# Substitutions in a minibinder against YtkD

The target is the nucleoside triphosphatase YtkD from Bacillaceae.

Target sequence: MEKFLDYNGYQVELSLGAADFQIIPKHVLVIAIYKGGWLLTRHKIRGLEFPGGKVEEGETLEEAAKRELYEETGGKASQLIRIGTYKVNQQKPFAKAIFFAEVNFLQDKGDYLETDGPQIWSGDLKSVKEDDRFSFVMKDDVVTQSLKYLCEQGFIQK

Starting binder sequence: HLSPEEQRRLRHGARALGLLTEPAKVATPAEFEDVEDEVRALFGPDAPAIIARLREIHRAFRGQQ

This is the structural model for those sequences.
Amino acid sequence: MEKFLDYNGYQVELSLGAADFQIIPKHVLVIAIYKGGWLLTRHKIRGLEFPGGKVEEGETLEEAAKRELYEETGGKASQLIRIGTYKVNQQKPFAKAIFFAEVNFLQDKGDYLETDGPQIWSGDLKSVKEDDRFSFVMKDDVVTQSLKYLCEQGFIQK
Amino acid sequence: HLSPEEQRRLRHGARALGLLTEPAKVATPAEFEDVEDEVRALFGPDAPAIIARLREIHRAFRGQQ
Repeated sequence: MEKFLDYNGYQVELSLGAADFQIIPKHVLVIAIYKGGWLLTRHKIRGLEFPGGKVEEGETLEEAAKRELYEETGGKASQLIRIGTYKVNQQKPFAKAIFFAEVNFLQDKGDYLETDGPQIWSGDLKSVKEDDRFSFVMKDDVVTQSLKYLCEQGFIQK
Repeated sequence: HLSPEEQRRLRHGARALGLLTEPAKVATPAEFEDVEDEVRALFGPDAPAIIARLREIHRAFRGQQ
């Protein structure tokens, strides 16, 4: 369990390896790799980020993760693993389920909706905090701690 | 002369006003909370200033009705 503040000063509680918060996640975040690089999407407003979004009515968390990955990148995962959950303690608390995806196929699409489609990033994700092309989503401790966990578990290399 | 951060804040402010001024004007108090959540989701660290501006617009419009 990790605790830290987000950009708005709200407490974030992050649980990796176990997802036992009492609040049901209504959003997903998909940490994706494709051919040895990070599979990002180019959000039209926020910039470069991992795929993610709101869980739709009637959808499981896994279904939402697959849908957001496909919608925003055209990616189809050969492996999709829930690695954790984080909760933001604002007035209307919310939680986001965190997935890891190994993607083995990118479907070229004519429309990526809220994004401009996939971007494979082969560089270090630690240095992106000063890069304005990257979304604020890529610059907080949720992603940092999730990547550390994935490395410790042997899913990725540093 | 503007820094990259000041340029981002102006760009985000303009984009937020284009998207959310009309929703903010007509929102009930509960619906305005949804506008605030949308601003936070879209604009992250720039959200507080944008919310403050949209709240001014919301209050002015509701005060005219």

All structures and binding outcomes here are computational predictions, and none has been measured.

## Binder helix 2 and its surroundings

Step 1 makes D37M and L42F, and predicted binding is reduced relative to the starting design, which remains the incumbent, or best design so far. In helix 2, binder Asp37 grazes target Gln90 and Lys92, while binder Leu42 rests against target Ile45. The variant cannot be placed reliably on the target, so its contacts are unknown. Removing an acid near a lysine could be costly, as could enlarging a hydrophobic contact, but this step does not separate the two.

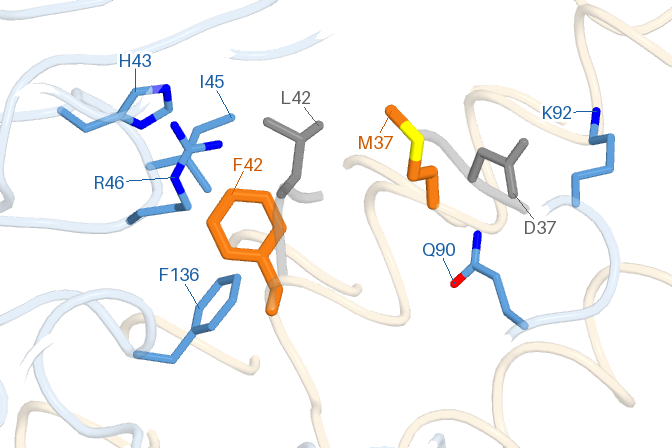
L42F and D37M laid onto the earlier pose near target Ile45, Arg46, Gln90 and Lys92, with old side chains gray, new ones orange and target residues blue. These views use one predicted model apiece and draw its polar contacts as dashes; some don't hold up in repeat predictions, and the text doesn't count them.

Step 2 tries A41T, which reduces predicted binding. Binder Ala41, in helix 2, hydrogen bonds through its backbone to target Arg46, and the threonine variant has no dependable pose. Threonine has the same backbone groups, but its β-branched side chain suits a helix less well and may disturb their alignment.

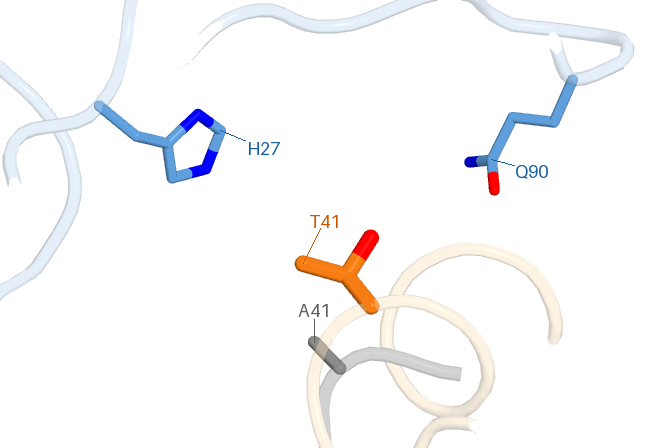
A41T with target His27 and Gln90.

In step 3, L42F alone reduces predicted binding. The aliphatic contact between binder Leu42 and target Ile45 gives way to an uncertain placement of the whole binder. This substitution is therefore unfavorable even without D37M, perhaps because a rigid aromatic ring fits poorly where leucine sits.

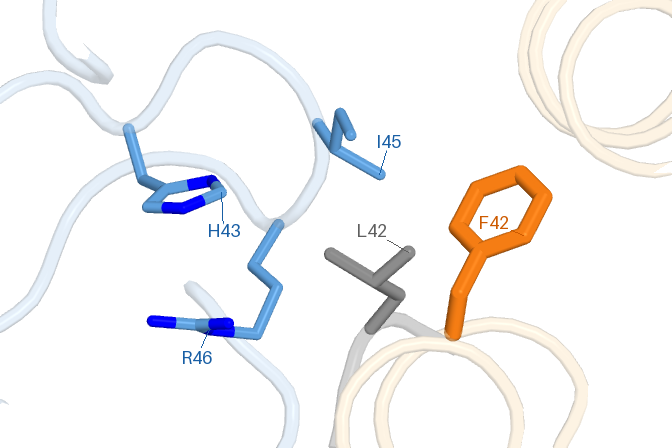
L42F beside target His43, Ile45 and Arg46.

Step 4 combines R8A, E33D and R40V, and predicted binding is reduced. Binder Arg8, in helix 1, only brushes target Asp132. In helix 2, Glu33 has no persistent partner, and Arg40 skims target Asn8, Tyr10, Gln90 and Phe136. No reliable complex emerges. Shortening both arginines may remove weak but useful contacts, though no single substitution can be blamed.

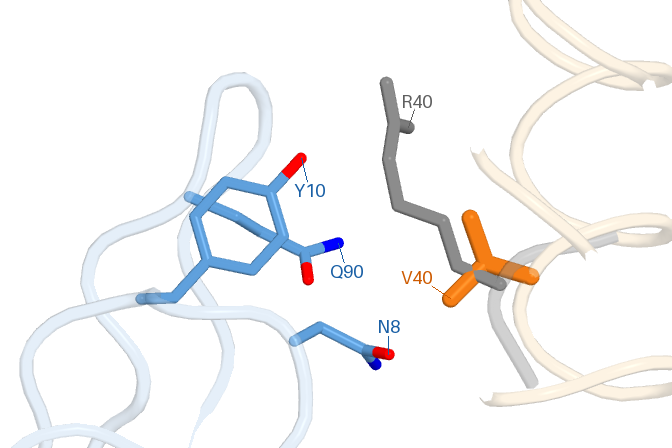
R40V with target Asn8, Tyr10 and Gln90.

With E33D, R40Y and H58N in step 5, predicted binding is reduced. Neither binder Glu33 nor His58, in helix 3, engages the target steadily, leaving Arg40 as the only changed residue with even a marginal contact. Tyrosine exchanges its flexible positive charge for a stiff ring, but the pose is too uncertain to show whether that matters.

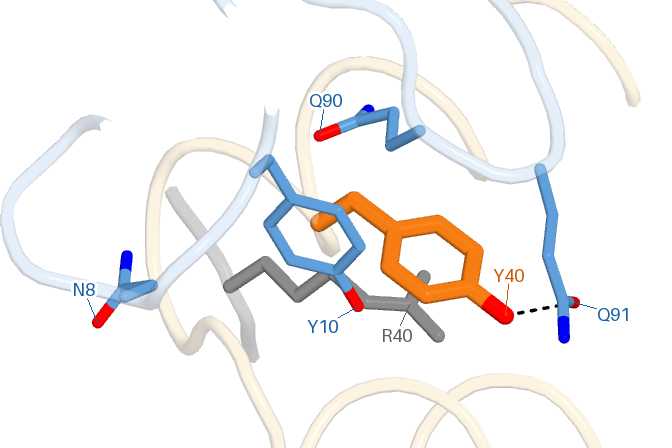
R40Y near target Asn8, Tyr10, Gln90 and Gln91.

Step 6 brings together E6V, R8E and R40Y, reducing predicted binding. Binder Glu6, in helix 1, has no stable contact to lose, and the two arginines touch the target only lightly. The variant's position is unresolved. An acid at binder position 8 might repel target Asp132. Every variant replacing binder Arg40 has also fared worse, although always with other substitutions present.

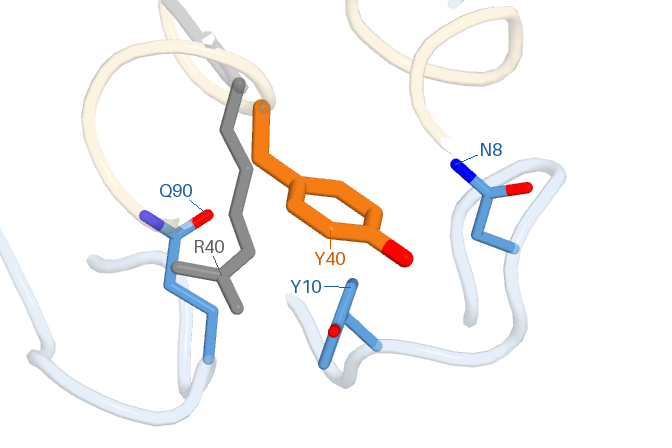
R40Y alongside target Asn8, Tyr10 and Gln90.

## Around the binder loop and helix 3

Step 7 introduces P45I and P48S, and predicted binding is reduced. Binder Pro45, in the loop after helix 2, lies against target Tyr7 and Phe136, while Pro48 in helix 3 just reaches target Asn8. The new residues cannot be placed with confidence. Proline both stacks well on aromatic rings and restricts the backbone, so the pair may sacrifice packing, loop shape or both.

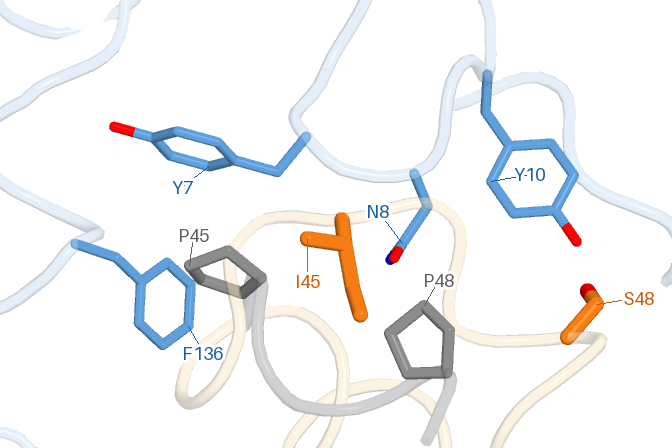
P45I and P48S laid onto the earlier pose, with target Tyr7, Asn8, Tyr10 and Phe136.

R15Y, L42M and G44P, made in step 8, reduce predicted binding. Binder Arg15 in helix 1 and Leu42 both lean on target Ile45, and the loop's Gly44 lies at the edge of target Asn8 and Phe136. The variant gives no trustworthy pose. Packing around Ile45 may be upset, or proline may forbid a turn that glycine allows.

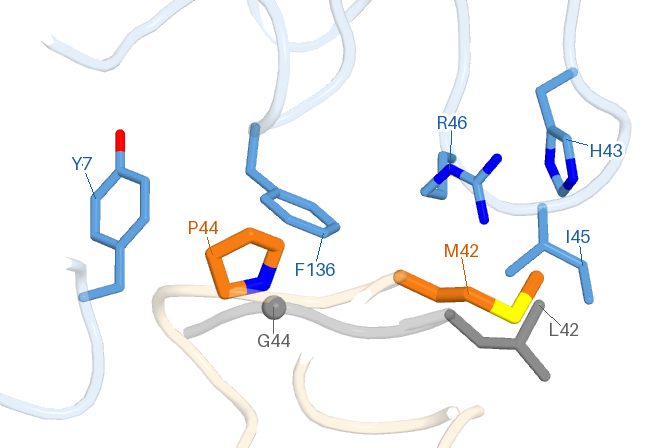
L42M and G44P superposed on the earlier pose, near target Tyr7, Ile45, Arg46 and Phe136.

Step 9 pairs R15E with P45K, and predicted binding is reduced. This replaces binder Arg15 against target Ile45, and binder Pro45 against target Tyr7 and Phe136, leaving the complex ill defined. Glutamate offers less nonpolar stem than arginine, and lysine lacks proline's compact ring, so either might cover these hydrophobic surfaces less well.

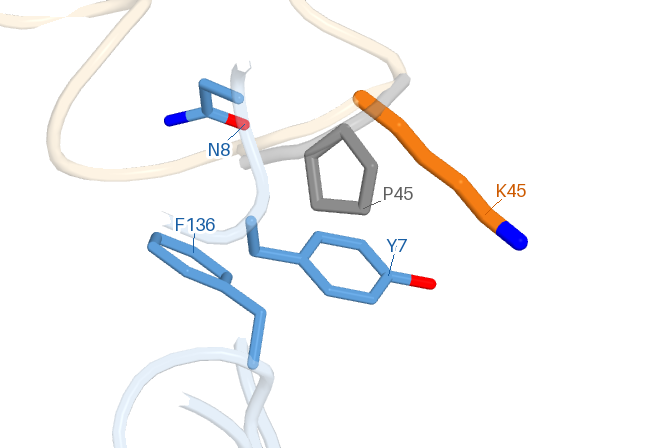
P45K with target Tyr7, Asn8 and Phe136.

After L42Q, G44Y and P45W in step 10, predicted binding is reduced. A polar amide replaces the binder leucine next to target Ile45, and bulky rings enter the loop facing target Tyr7 and Phe136. No credible pose results. Lost hydrophobic contact and a crowded loop are both plausible causes.

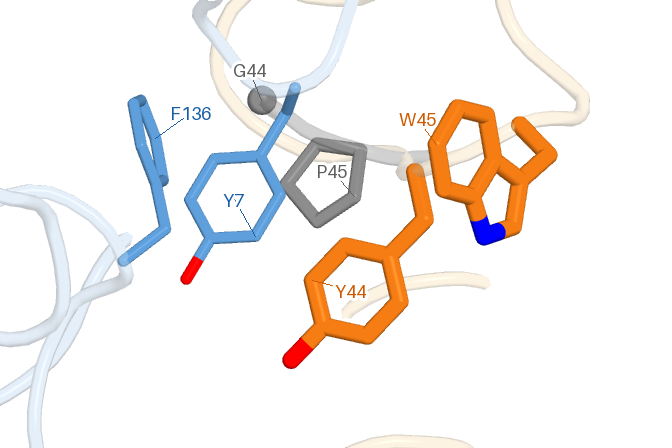
G44Y and P45W laid onto the earlier pose beside target Tyr7 and Phe136.

Step 11 tests A60E, which reduces predicted binding. Binder Ala60, in helix 3, has no regular contact with the target, yet the variant cannot be positioned reliably. The contacts do not explain this result. The starting design is still the incumbent.

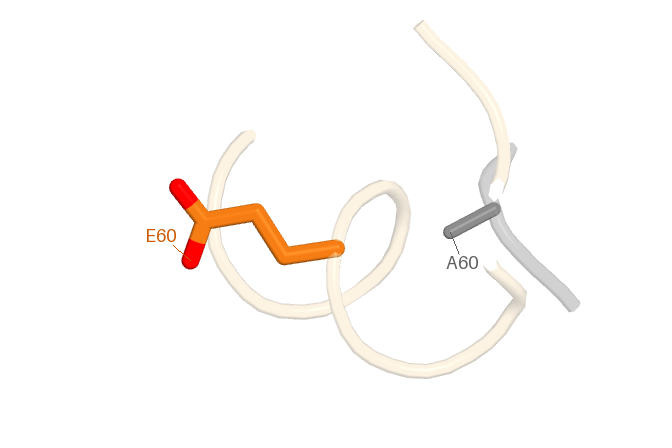
A60E laid onto the earlier pose, with no target residue near enough to draw.

## The face formed by binder helices 1 and 2

Step 12 makes E6V and D37E, and predicted binding is greatly improved. Where binder Glu6 had no steady partner, Val6 sits against target Asp132. Binder Glu37 only grazes target Lys92, much as Asp37 grazed Gln90 and Lys92. Elsewhere, binder Arg9 gains packing against target Ile45 and Gly47 and a hydrogen bond to the backbone of target Asp132, while binder Arg15 and Phe43 stop packing against Ile45.

Removing a negative charge near target Asp132 may let helix 1 settle closer, and the longer acid may be better able to reach target Lys92. Neither substitution is isolated, however, and E6V was also part of the unfavorable set in step 6. Both are carried forward in the new incumbent.

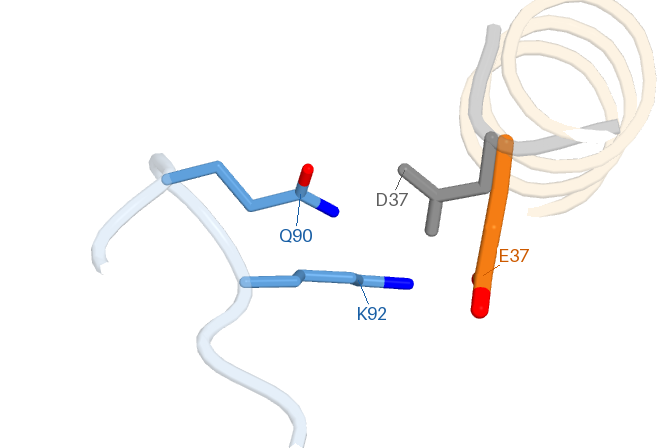
D37E with target Gln90 and Lys92.

Step 13 adds R9E, E33V and L42R, and predicted binding is sharply reduced. In the incumbent, binder Arg9 lies along target Lys44, Ile45, Arg46 and Gly47, and hydrogen bonds to the backbone of target Ile45, Arg46 and Asp132. Binder Glu33 brushes target Lys92, and Leu42 still meets target Ile45. The variant has no reliable pose. Glutamate cannot donate hydrogen bonds to backbone carbonyls as arginine can, which makes R9E a likely contributor, but the other two substitutions may share the cost.

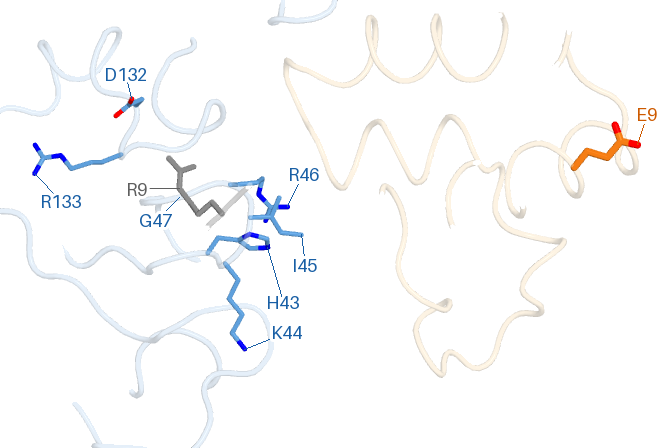
R9E laid onto the earlier pose, with target His43 through Gly47, Asp132 and Arg133.

In step 14, H12I alone greatly reduces predicted binding. Binder His12, in helix 1, rests on target Lys44, whereas the isoleucine variant cannot be placed with any certainty. Isoleucine could in principle pack against a lysine's aliphatic stem, so the contacts offer no clear reason for so large a loss.

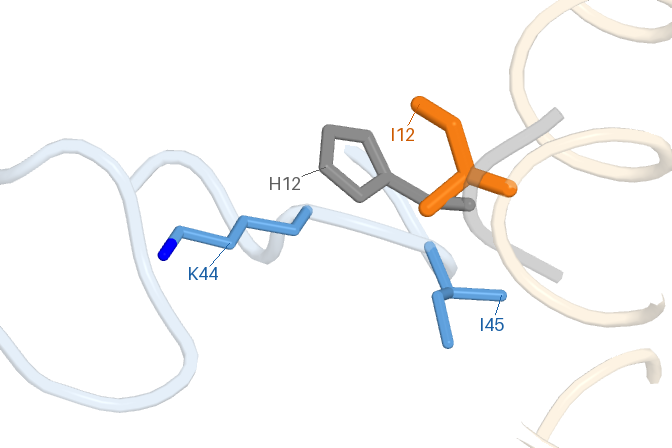
H12I beside target Lys44 and Ile45.

H12F, G13Q and G18R follow in step 15, and predicted binding is strongly reduced. All three lie in binder helix 1, where His12 contacts target Lys44, Gly13 just reaches target Ile45, and Gly18 has no lasting contact. The new arrangement is unresolved. A side chain at position 13 may obstruct the close approach to Ile45, although its effect cannot be separated from the others.

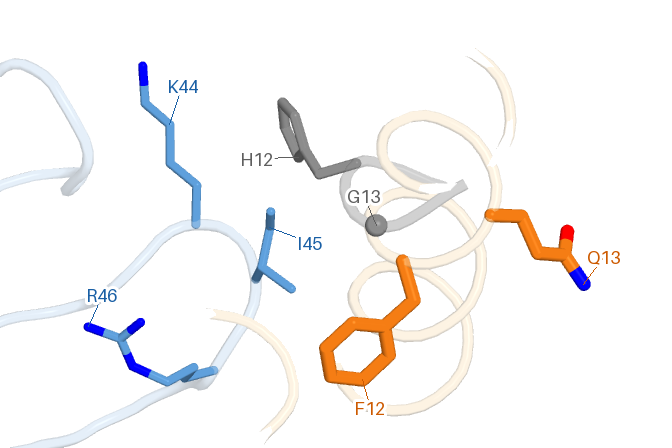
H12F and G13Q superposed on the earlier pose, with target Lys44, Ile45 and Arg46.

Step 16 tries E33Y, which greatly reduces predicted binding. Binder Glu33 has only a glancing contact with target Lys92, and the tyrosine variant yields no dependable complex. Loss of charge attraction or the added bulk may contribute, but so faint a contact hardly accounts for the size of the effect.

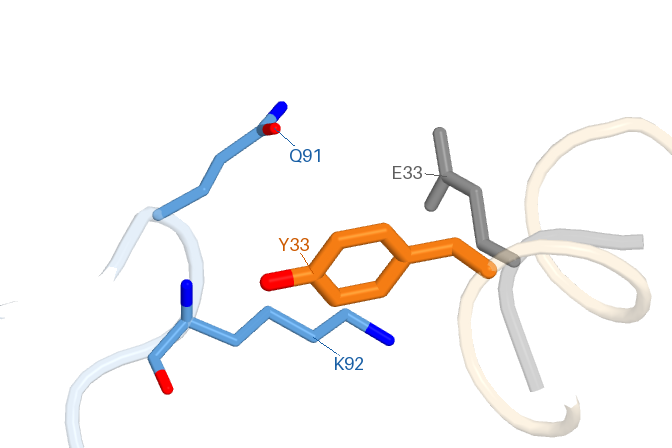
E33Y laid onto the earlier pose near target Gln91 and Lys92.

Step 17 combines H12I, L19E and A41S, and predicted binding is improved. Binder Ile12 packs against both target Lys44 and Ile45, where histidine engaged only Lys44. Binder Ser41 keeps alanine's backbone hydrogen bond to target Arg46, and position 19, in helix 1, has no steady target contact before or after. Binder Arg8 also gains a salt bridge to target Asp116.

The broader hydrophobic contact and the new charge pair are plausible benefits. Yet H12I alone was strongly unfavorable on the same incumbent, so the result depends on L19E, A41S or both, in a way their own contacts do not reveal. All three substitutions pass into the incumbent.

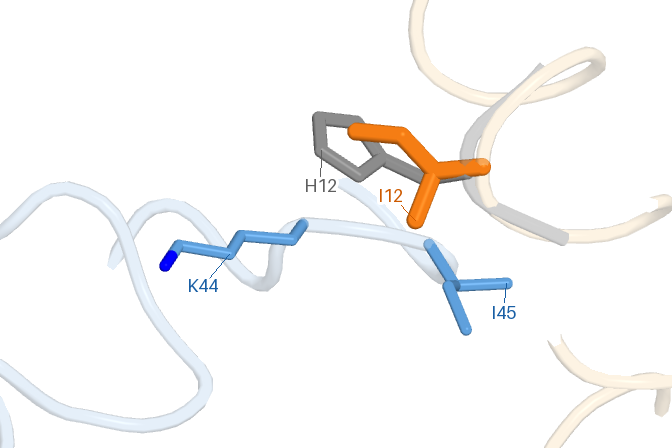
H12I with target Lys44 and Ile45.

## The two ends of binder helix 1

With V26T in step 18, predicted binding is improved. Binder position 26, at the far end of helix 1, makes no consistent target contact as either valine or threonine, so its contacts do not explain the gain. Exchanging a methyl group for a hydroxyl may act through the binder's own fold. Thr26 is kept in the incumbent.

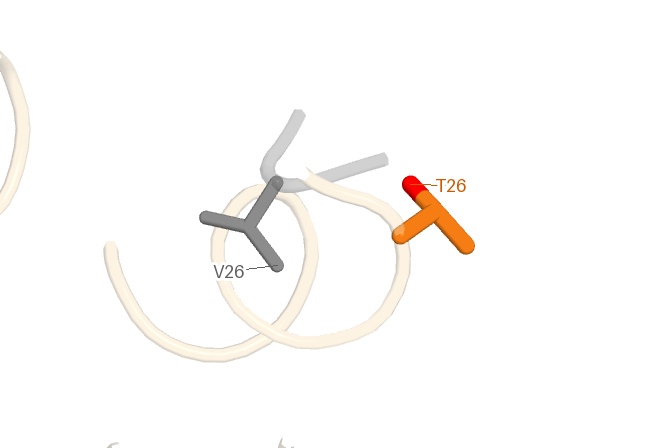
V26T with the old binder laid onto the new pose and no target residue near enough to draw.

Step 19 introduces E5F, and predicted binding is greatly reduced. Binder Glu5, near the start of helix 1, has no steady partner, whereas Phe5 lies against target Asp132 and Arg133. Binder Ser3 gains a hydrogen bond to target Asp132, binder Arg8 one to the backbone of target Lys44, and binder Asp34 a salt bridge to target Lys92.

In exchange, binder Arg8 loses its salt bridge to target Asp116, and binder Arg9 loses both its packing against target Lys44 and its hydrogen bond to the backbone of target Ile45. The ring appears to shift helix 1, trading away interactions worth more than those it adds. The substitution is not retained.

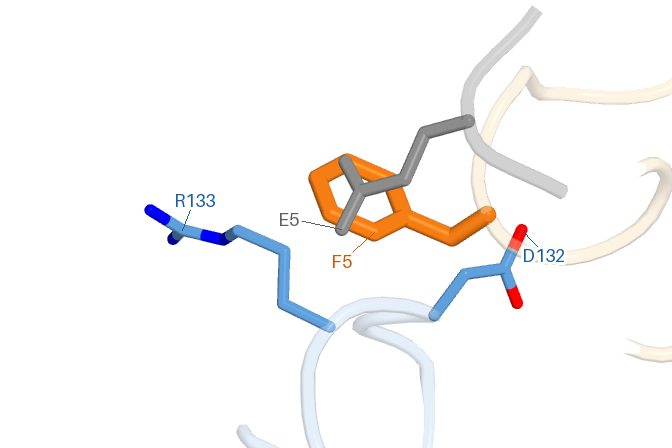
E5F with the old binder laid onto the new pose, beside target Asp132 and Arg133.

## The whole interface

The best design overall is the incumbent from step 18, carrying E6V, H12I, L19E, V26T, D37E and A41S. Its predicted binding is greatly improved over the start, and its interface is modelled with confidence.

Final binder sequence: HLSPEVQRRLRIGARALGELTEPAKTATPAEFEDVEEEVRSLFGPDAPAIIARLREIHRAFRGQQ

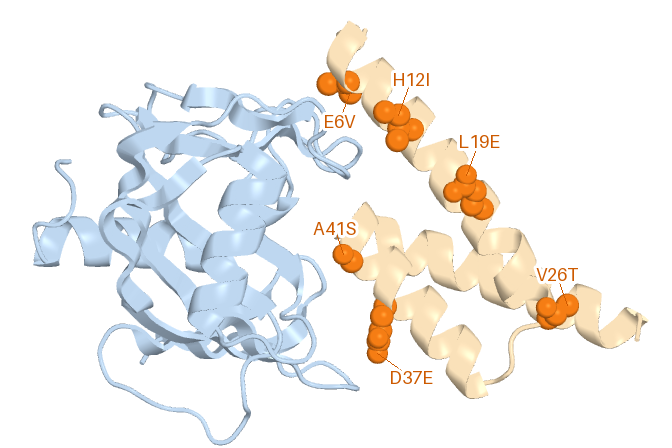
The whole final complex, with the target pale blue, the binder pale orange and side chains that differ from the start as orange spheres.

The predictions favor a binder that surrounds the target loop from Lys44 to Gly47. Binder Arg9 is central, with a long side chain that lies along this loop and hydrogen bonds to the backbone of target Ile45, Arg46 and Asp132. The aliphatic binder residues Leu42 and Ile12 cover target Ile45, although Ile12 is favored only in the company of Glu19 and Ser41. A small residue at binder position 41, alanine or serine, preserves the backbone hydrogen bond to target Arg46.

Around this center, the favored design pairs opposite charges, with salt bridges from binder Arg8 to target Asp116 and from binder Glu37 to target Lys92. The compact, uncharged binder Val6 sits against target Asp132. On the other flank, binder Pro45 meets the rings of target Tyr7 and Phe136, while target Asn8 takes a backbone hydrogen bond from binder Gly44 and packing from binder Pro48.

The predictions disfavor phenylalanine at binder positions 5 and 42, tyrosine at 33 and threonine at 41. Replacing binder Arg9, Arg40, Gly44 or Pro45 also looks unfavorable, though that evidence comes only from combined substitutions. Away from the contacts, Thr26 is favored and Glu60 is not, for reasons the interface does not show. Added contacts are best treated with caution when they displace those of binder Arg8 and Arg9.